# Substitutions in a nanobody modelled against a BlaI/MecI/CopY regulator

The target is a bacterial transcriptional regulator of the BlaI/MecI/CopY family, whose members typically act as DNA-binding repressors. The site on it spans strands, adjoining loops and parts of several helices, mixing acidic side chains with small nonpolar ones. The binder is a nanobody, a single antibody domain with three recognition loops, CDR1 to CDR3. Nothing here has been assayed: all structures and effects on binding are computed predictions.

Target sequence: MNTKSSTHPELTETELEVMKTLWSQGESSAREAHERLAHRLGWAYTTSRTTLDRMVDKGLVERRSSHGLYLYDAAVSRPVGLAGLVQRLAGRVLEVEASRVVSLFTEGLELSAEEVAELEALIEESEP

Starting nanobody: EVQLVESGGGLVQAGGSLRLSCVASGIIIRHYRMAWYRQPPGNERDWVATIGLNSATYADSVKGRFTVSRDNAKNTLYLQMNSLEPEDTATYYCWDAANKIWGQGTLVTVSS

This is the structural model for those sequences.
Amino acid sequence: MNTKSSTHPELTETELEVMKTLWSQGESSAREAHERLAHRLGWAYTTSRTTLDRMVDKGLVERRSSHGLYLYDAAVSRPVGLAGLVQRLAGRVLEVEASRVVSLFTEGLELSAEEVAELEALIEESEP
Amino acid sequence: EVQLVESGGGLVQAGGSLRLSCVASGIIIRHYRMAWYRQPPGNERDWVATIGLNSATYADSVKGRFTVSRDNAKNTLYLQMNSLEPEDTATYYCWDAANKIWGQGTLVTVSS
């Protein structure tokens, strides 16, 4: 029996690095995204390309054709992408309310006050 | 559940304008990359425009005539269509790539 979760996506560590790249630089070719991923993680181009395409299949990234080239961009915002990670950290690791974890993420990812509020709202919708 | 409901289609004369709406429920659209597609009669569904988190992009056939936008307070995506041509006749759909959800569509007919 499949239980479809209405909770937010939980990004793997690898997926988070890709999303951080796209949130920061916007719509990118696989080569453009790769240049930052290679710098940060030491990835080969094929690893970057394969990871992007798998993230398209998962709904985290959208790919479009433009003049013979595939372009990739984040399909979800930072608050949506981070909500699952915050909930997992708070609930399964620290055993505290997720709202108390949010401030730890805001400085590292340069979230605006609006994005912080939106993340808190998304987390509250998901809590029992 | 995520739902997208298009409206605003209808019959319009060539050269005219029309604004389509896509009201979303189950998601907050400002957090999602959203798009408009269209399906001309007897043809496949074609990409029209995308509104990303920071930018909007358009198919070459509609650049300069169509504008995609959001109204976050109403959780609504818009497609403003100006200088309409008979070739713009189609059923227009909004699309949420993250949840892989289509709306039910709204028919636009452009007469000469």

Residues are numbered sequentially along each chain, not by an antibody scheme. Substitutions are always in the nanobody, and each mutant is made from and compared with the template, the best design so far.

## His31 to Gln and Tyr32 to His

Both positions lie in CDR1. His31 pairs backbone to backbone with target Ser77, hydrogen-bonds to Ser77 and Glu118, and packs against both, as well as Pro79 and Val80. Tyr32 rests on target Val76 and Val80.

Predicted binding after the two substitutions is far worse than the template's, and no reliable placement emerges. Losing a ring at 31 or nonpolar surface at 32 could be responsible.

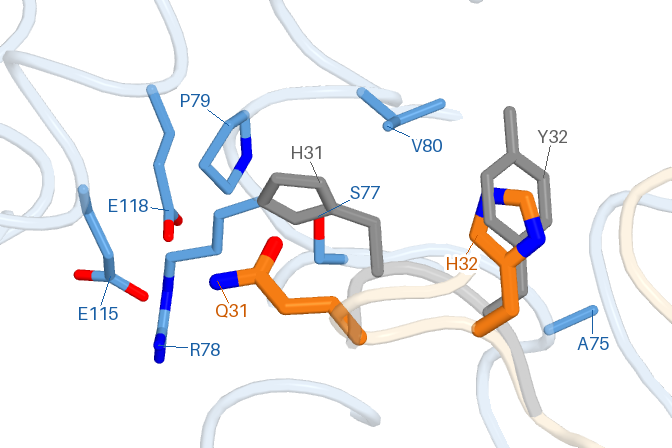
His31 to Gln and Tyr32 to His, overlaid on the earlier pose near target Ser77, Val80 and Glu118, with old side chains gray, new ones orange and target residues blue. Dashes in these pictures mark polar contacts in a single prediction; some don't hold up in repeat predictions, and the text doesn't count them.

## His31 to Ile

Here the histidine that bridges target Ser77 and Glu118 is replaced alone. The predicted outcome is a large loss of affinity, with no dependable model of the complex. Isoleucine has no side-chain hydrogen bonds to offer, and its branch next to the backbone may fit poorly where the chains pair.

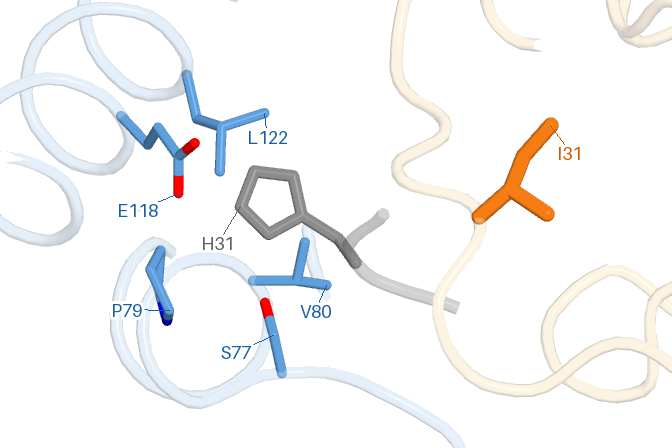
His31 to Ile, overlaid on the earlier pose near target Ser77, Pro79, Val80 and Glu118.

## Arg33 to Tyr

Arg33 of CDR1 forms salt bridges with target Glu27, Glu62 and Asp73, but lies near the like-charged Arg64. It also packs on Glu62, Asp73 and Ala75, and shares a backbone hydrogen bond with Ala75.

With tyrosine, the model suggests, the nanobody may well bind more avidly. The salt bridges go, while the packing and backbone bond remain. Nanobody Leu53 gains contact with target Ala74, and nanobody Ala98 with Ala75. Exposed salt bridges often contribute little, and a neutral ring probably covers this surface without repelling Arg64. The mutant becomes the template.

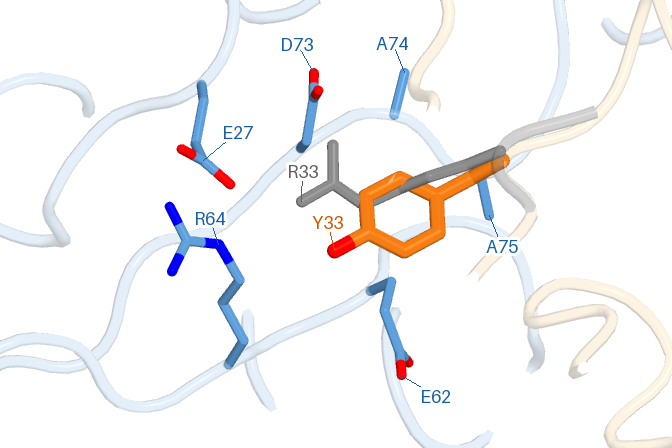
Arg33 to Tyr, with target Glu27, Glu62, Arg64, Asp73 and Ala75.

## His31 to Leu

In this template His31 hydrogen-bonds to target Ser77 and packs on Ser77, Pro79, Val80, Glu118 and Leu122. Binding after the change to leucine is computed to be worse.

Leu31 keeps backbone bonds to Ser77 and touches Val80, Glu118 and Leu122. It gives up the side-chain hydrogen bond and the packing on Ser77 and Pro79, while nanobody Leu53 slips off target Ala74 and Val76. This loosening across two loops may explain the cost, and His31 stays.

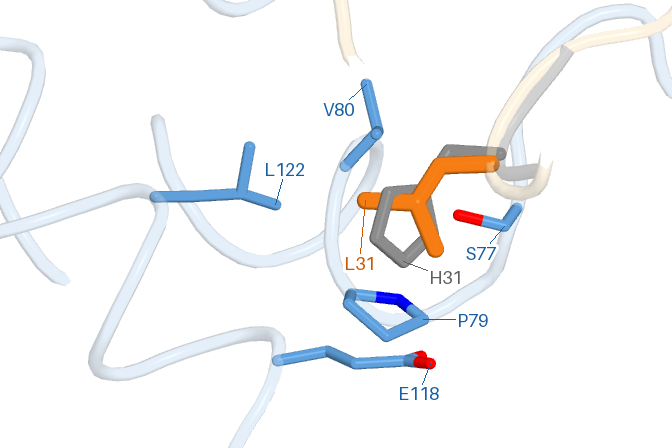
His31 to Leu, with target Ser77, Pro79, Val80, Glu118 and Leu122.

## Ala97 to Tyr

Ala97, in CDR3, sets its methyl group against target Glu62. The prediction for tyrosine is a steep loss of affinity, and the nanobody cannot be placed with confidence. There may simply be no room for a ring here.

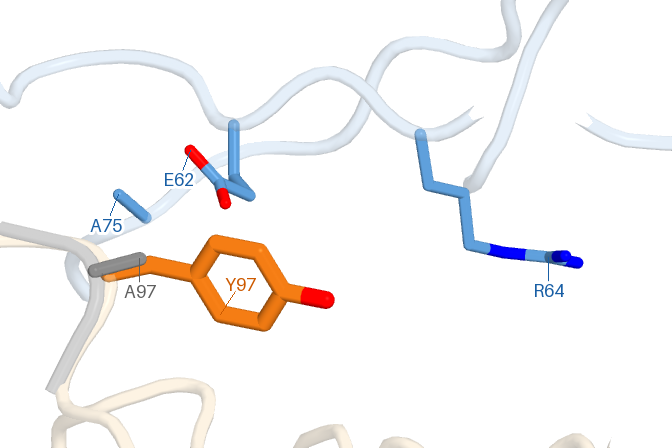
Ala97 to Tyr, overlaid on the earlier pose near target Glu62, Arg64 and Ala75.

## His31 to Tyr

The imidazole lying among target Ser77, Pro79, Val80, Glu118 and Leu122 becomes a phenol. In the model, this mutant binds much less avidly and finds no convincing orientation. The longer side chain may be unable to reproduce the fit of histidine against Ser77.

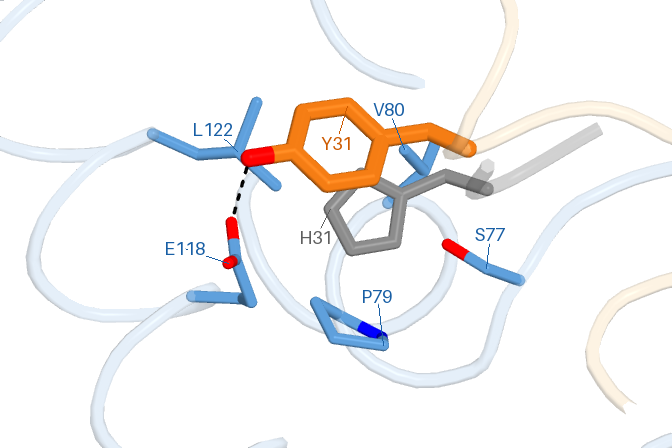
His31 to Tyr, with target Ser77, Pro79, Val80, Glu118 and Leu122.

## Leu53 to Phe

Leu53 of CDR2 packs on target Ala74, Val76 and Ser77. Predicted binding with phenylalanine is better than that of the template.

Phe53 keeps these contacts and adds Ala75. Elsewhere, nanobody Arg30 gains packing on target Glu118, and nanobody Tyr32 loses Val80. A broad nonpolar ring plausibly covers this run of small residues more fully than leucine does. Phe53 joins Tyr33 in the template.

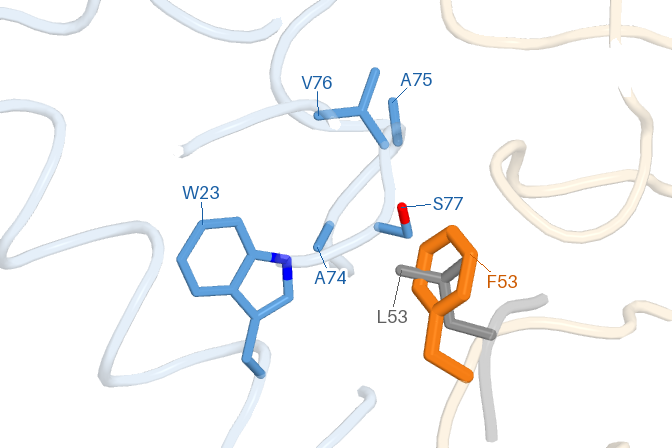
Leu53 to Phe, with target Trp23, Ala74, Ala75, Val76 and Ser77.

## His31 to Ile and Phe53 to Val

His31 now hydrogen-bonds to target Ser77 and Glu118, while Phe53 covers Ala74 through Ser77. The pair of substitutions brings a large predicted loss of affinity, with no trustworthy arrangement of the chains. Ile31 was already damaging alone, so the share due to Val53 is unknown.

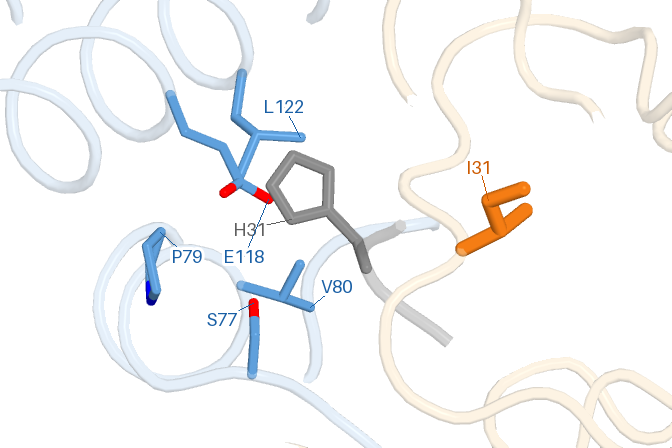
His31 to Ile, with target Ser77, Pro79, Val80, Glu118 and Leu122.

## Tyr32 to Asp

In the current template, Tyr32 packs on target Val76. With aspartate, the nanobody is expected to bind far less avidly, and its position becomes uncertain. A short, charged side chain is probably a poor partner for valine, since shedding its water earns little in return.

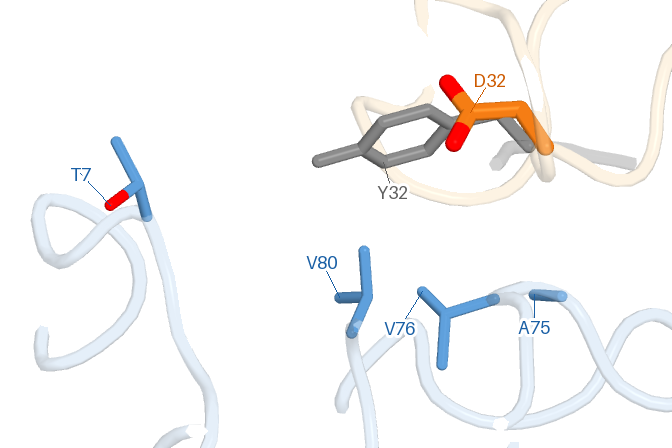
Tyr32 to Asp, overlaid on the earlier pose near target Ala75, Val76 and Val80.

## Tyr32 to Leu

The same tyrosine on target Val76 is exchanged for an aliphatic residue. Modelled binding is far worse than the template's, again without a credible complex. Nonpolar character alone seems insufficient. Tyrosine may supply a particular shape or support CDR1, though its listed contact does not explain such sensitivity.

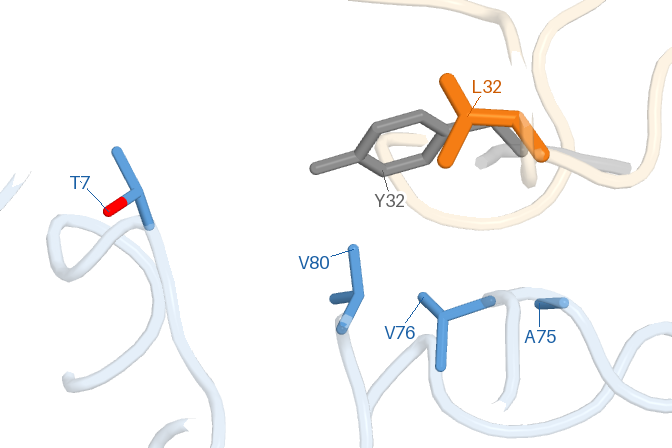
Tyr32 to Leu, overlaid on the earlier pose near target Ala75, Val76 and Val80.

## His31 to Tyr, with Phe53 in place

His31, bonded to target Ser77 and Glu118, is changed to tyrosine in the newer template. The computed result is a loss of affinity, although this time the complex can be modelled.

Tyr31 retains the backbone pairing with Ser77 and packs on Val80, Glu118 and Leu122. Both side-chain hydrogen bonds vanish, along with packing on Ser77 and Pro79. New contact between nanobody Trp95 and target Glu62 apparently does not compensate.

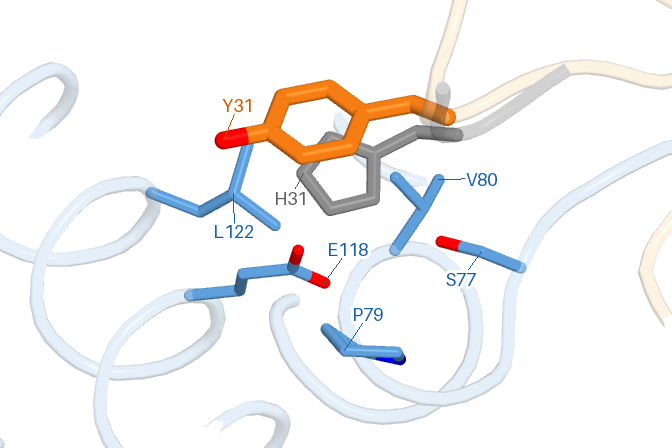
His31 to Tyr, with target Ser77, Pro79, Val80, Glu118 and Leu122.

## Tyr33 to Arg and Phe53 to Val

Tyr33 lies on target Glu62, Asp73 and Ala75, and Phe53 on Ala74 through Ser77. With both rings replaced, the nanobody is predicted to bind much less avidly.

Arg33 recovers its salt bridges and its unfavorable neighbor, target Arg64. Val53 only grazes Ser77. Arginine was already inferior to tyrosine, and the uncovered surface beneath position 53 probably adds to the loss.

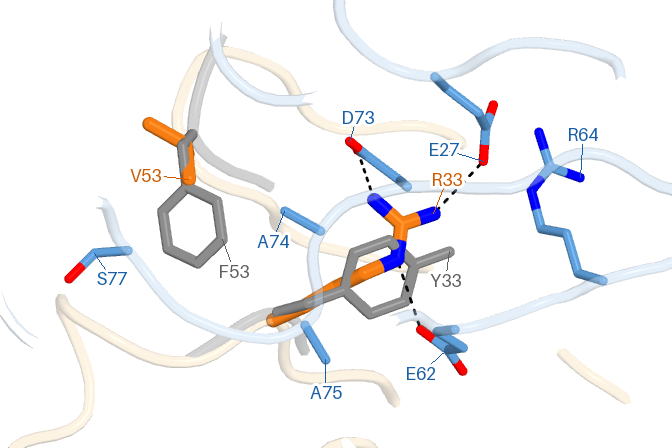
Tyr33 to Arg and Phe53 to Val, with target Glu27, Glu62, Arg64, Asp73 and Ser77.

## His31 to Leu and Asn54 to His

His31 hydrogen-bonds to target Ser77 and Glu118, and Asn54 of CDR2 to the backbone of target Trp23. Binding after the two substitutions is predicted to be better than the template's.

Leu31 keeps backbone bonds to Ser77 and packs on Ser77, Val80, Glu118 and Leu122. His54 preserves the Trp23 bond and adds packing on target Gly26, while nanobody Tyr32 regains Val80. Leu31 alone was unfavorable before Phe53 arrived, so the gain could reflect His54, the changed background or the combination. Both substitutions enter the template.

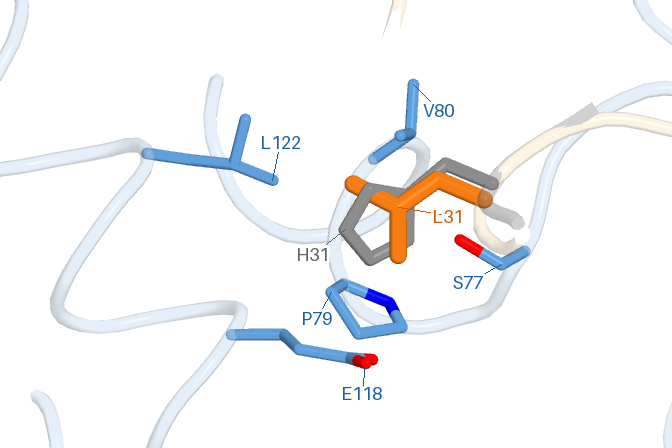
His31 to Leu, with target Ser77, Pro79, Val80, Glu118 and Leu122.

## Arg30 to Asn

Arg30 of CDR1 forms a salt bridge with target Glu118. For asparagine, the forecast is a large loss of affinity, with no well-defined binding mode. The short, neutral amide presumably lacks both the reach and the charge to hold this acidic helix.

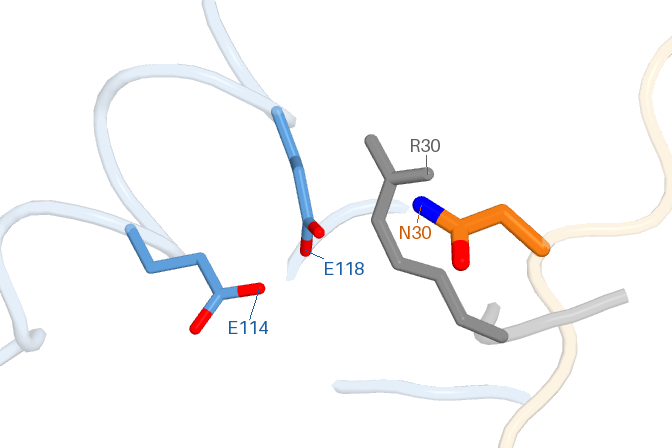
Arg30 to Asn, overlaid on the earlier pose near target Glu114 and Glu118.

## Leu31 to Pro and Phe53 to His

Leu31 bonds through its backbone to target Ser77, and Phe53 covers Ala74 through Ser77. By prediction, the double mutant binds far less avidly and has no reliable placement. Proline lacks an amide hydrogen and constrains the backbone, which could disrupt pairing with Ser77. Histidine makes the ring at 53 smaller and more polar. Either may contribute.

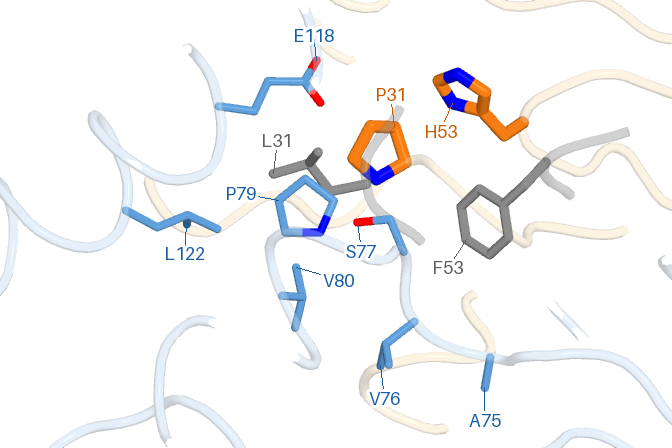
Leu31 to Pro and Phe53 to His, overlaid on the earlier pose near target Val76, Ser77, Val80 and Glu118.

## Tyr33 to Met and Phe53 to Tyr

Tyr33 packs on target Glu62, Asp73 and Ala75, and Phe53 on Ala74 through Ser77. Computed binding after these substitutions falls far below the template's.

Met33 keeps the same partners as tyrosine. Tyr53 leaves Ala74, Ala75 and Val76, instead packing on target Trp23 and Ser77 and hydrogen-bonding to Glu115. Its hydroxyl may draw the ring off the nonpolar patch, but a cost from the flexible methionine cannot be excluded.

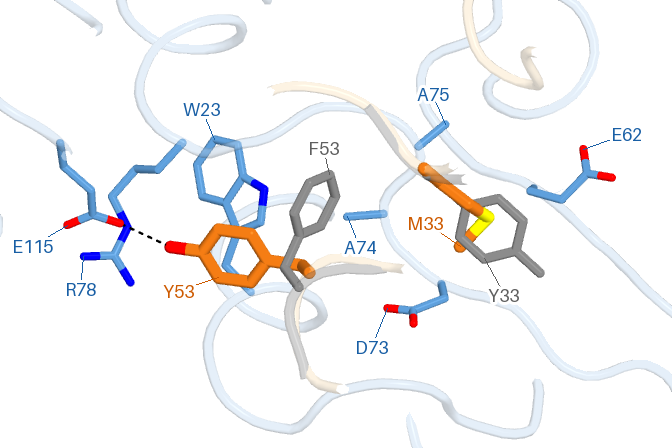
Tyr33 to Met and Phe53 to Tyr, with target Trp23, Glu62, Asp73, Ala75 and Glu115.

## Tyr33 to Val

The ring spanning target Glu62, Asp73 and Ala75 is now replaced alone. The predicted outcome is a large loss of affinity.

Val33 keeps the packing and backbone bond with Ala75 but reaches neither acid. Nanobody His54 also loses target Trp23 and Gly26, and nanobody Trp95 loses its hydrogen bond to Glu62. A large side chain at 33 seems to help seat the neighboring loops.

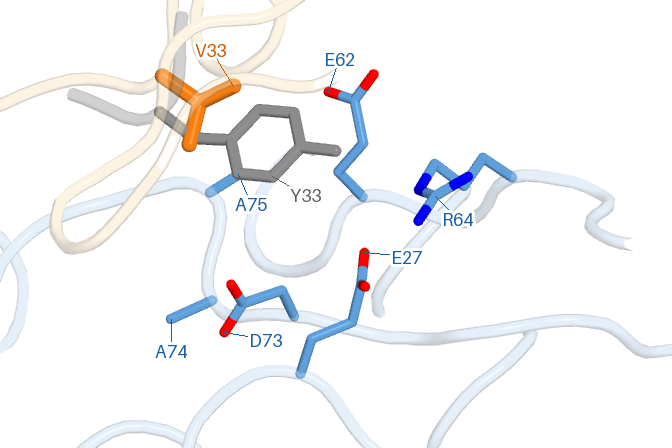
Tyr33 to Val, with target Glu62, Arg64, Asp73 and Ala75.

## Phe53 to Leu and Thr57 to Ala

Phe53 covers target Ala74 through Ser77, whereas Thr57 of CDR2 just brushes target Glu27 and Arg64. With these substitutions, the model suggests, the nanobody may well bind less avidly.

Leu53 holds only Ala74 and Ser77, and Ala57 retains a faint contact with Arg64. Reduced coverage at 53 agrees with the earlier preference for phenylalanine, although Ala57 is untested alone. The template is unchanged.

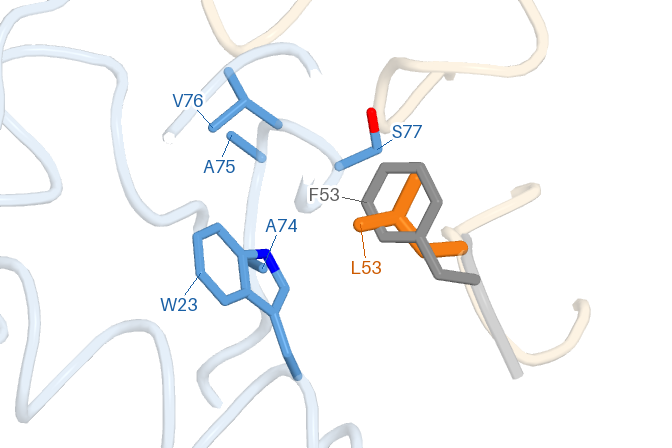
Phe53 to Leu, with target Trp23, Ala74, Ala75, Val76 and Ser77.

## The resulting design

The best design carries His31 to Leu, Arg33 to Tyr, Leu53 to Phe and Asn54 to His. It is predicted to bind far better than the starting nanobody, and its interface is modelled with moderate confidence.

Final nanobody: EVQLVESGGGLVQAGGSLRLSCVASGIIIRLYYMAWYRQPPGNERDWVATIGFHSATYADSVKGRFTVSRDNAKNTLYLQMNSLEPEDTATYYCWDAANKIWGQGTLVTVSS

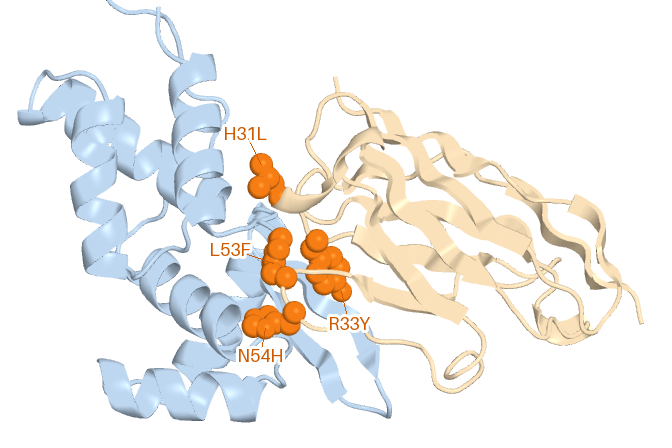
The whole final complex, with the target pale blue, the nanobody pale orange and side chains that differ from the start as orange spheres.

## What the predictions favor

The interface centers on target Ala74 through Ser77. Backbone hydrogen bonds from nanobody positions 31 and 33 hold this segment, and aromatic side chains cover it. The predictions favor Tyr32 on Val76 and Val80, Tyr33 across Glu62, Asp73 and Ala75, and Phe53 along the segment itself.

Charge is useful selectively: nanobody Arg30 is favored opposite target Glu118, whereas a neutral ring outperforms arginine at 33, near target Arg64. Position 31 accommodates histidine or leucine, with leucine favored only in company with Phe53 and His54, the latter contacting target Trp23 and Gly26. Alanine suits position 97, against target Glu62.

The predictions argue against asparagine at 30, isoleucine or tyrosine at 31, aspartate or leucine at 32, valine at 33 and tyrosine at 97. Proline at 31 and smaller or more polar replacements for Phe53 also look unpromising, although that evidence comes mostly from double mutants.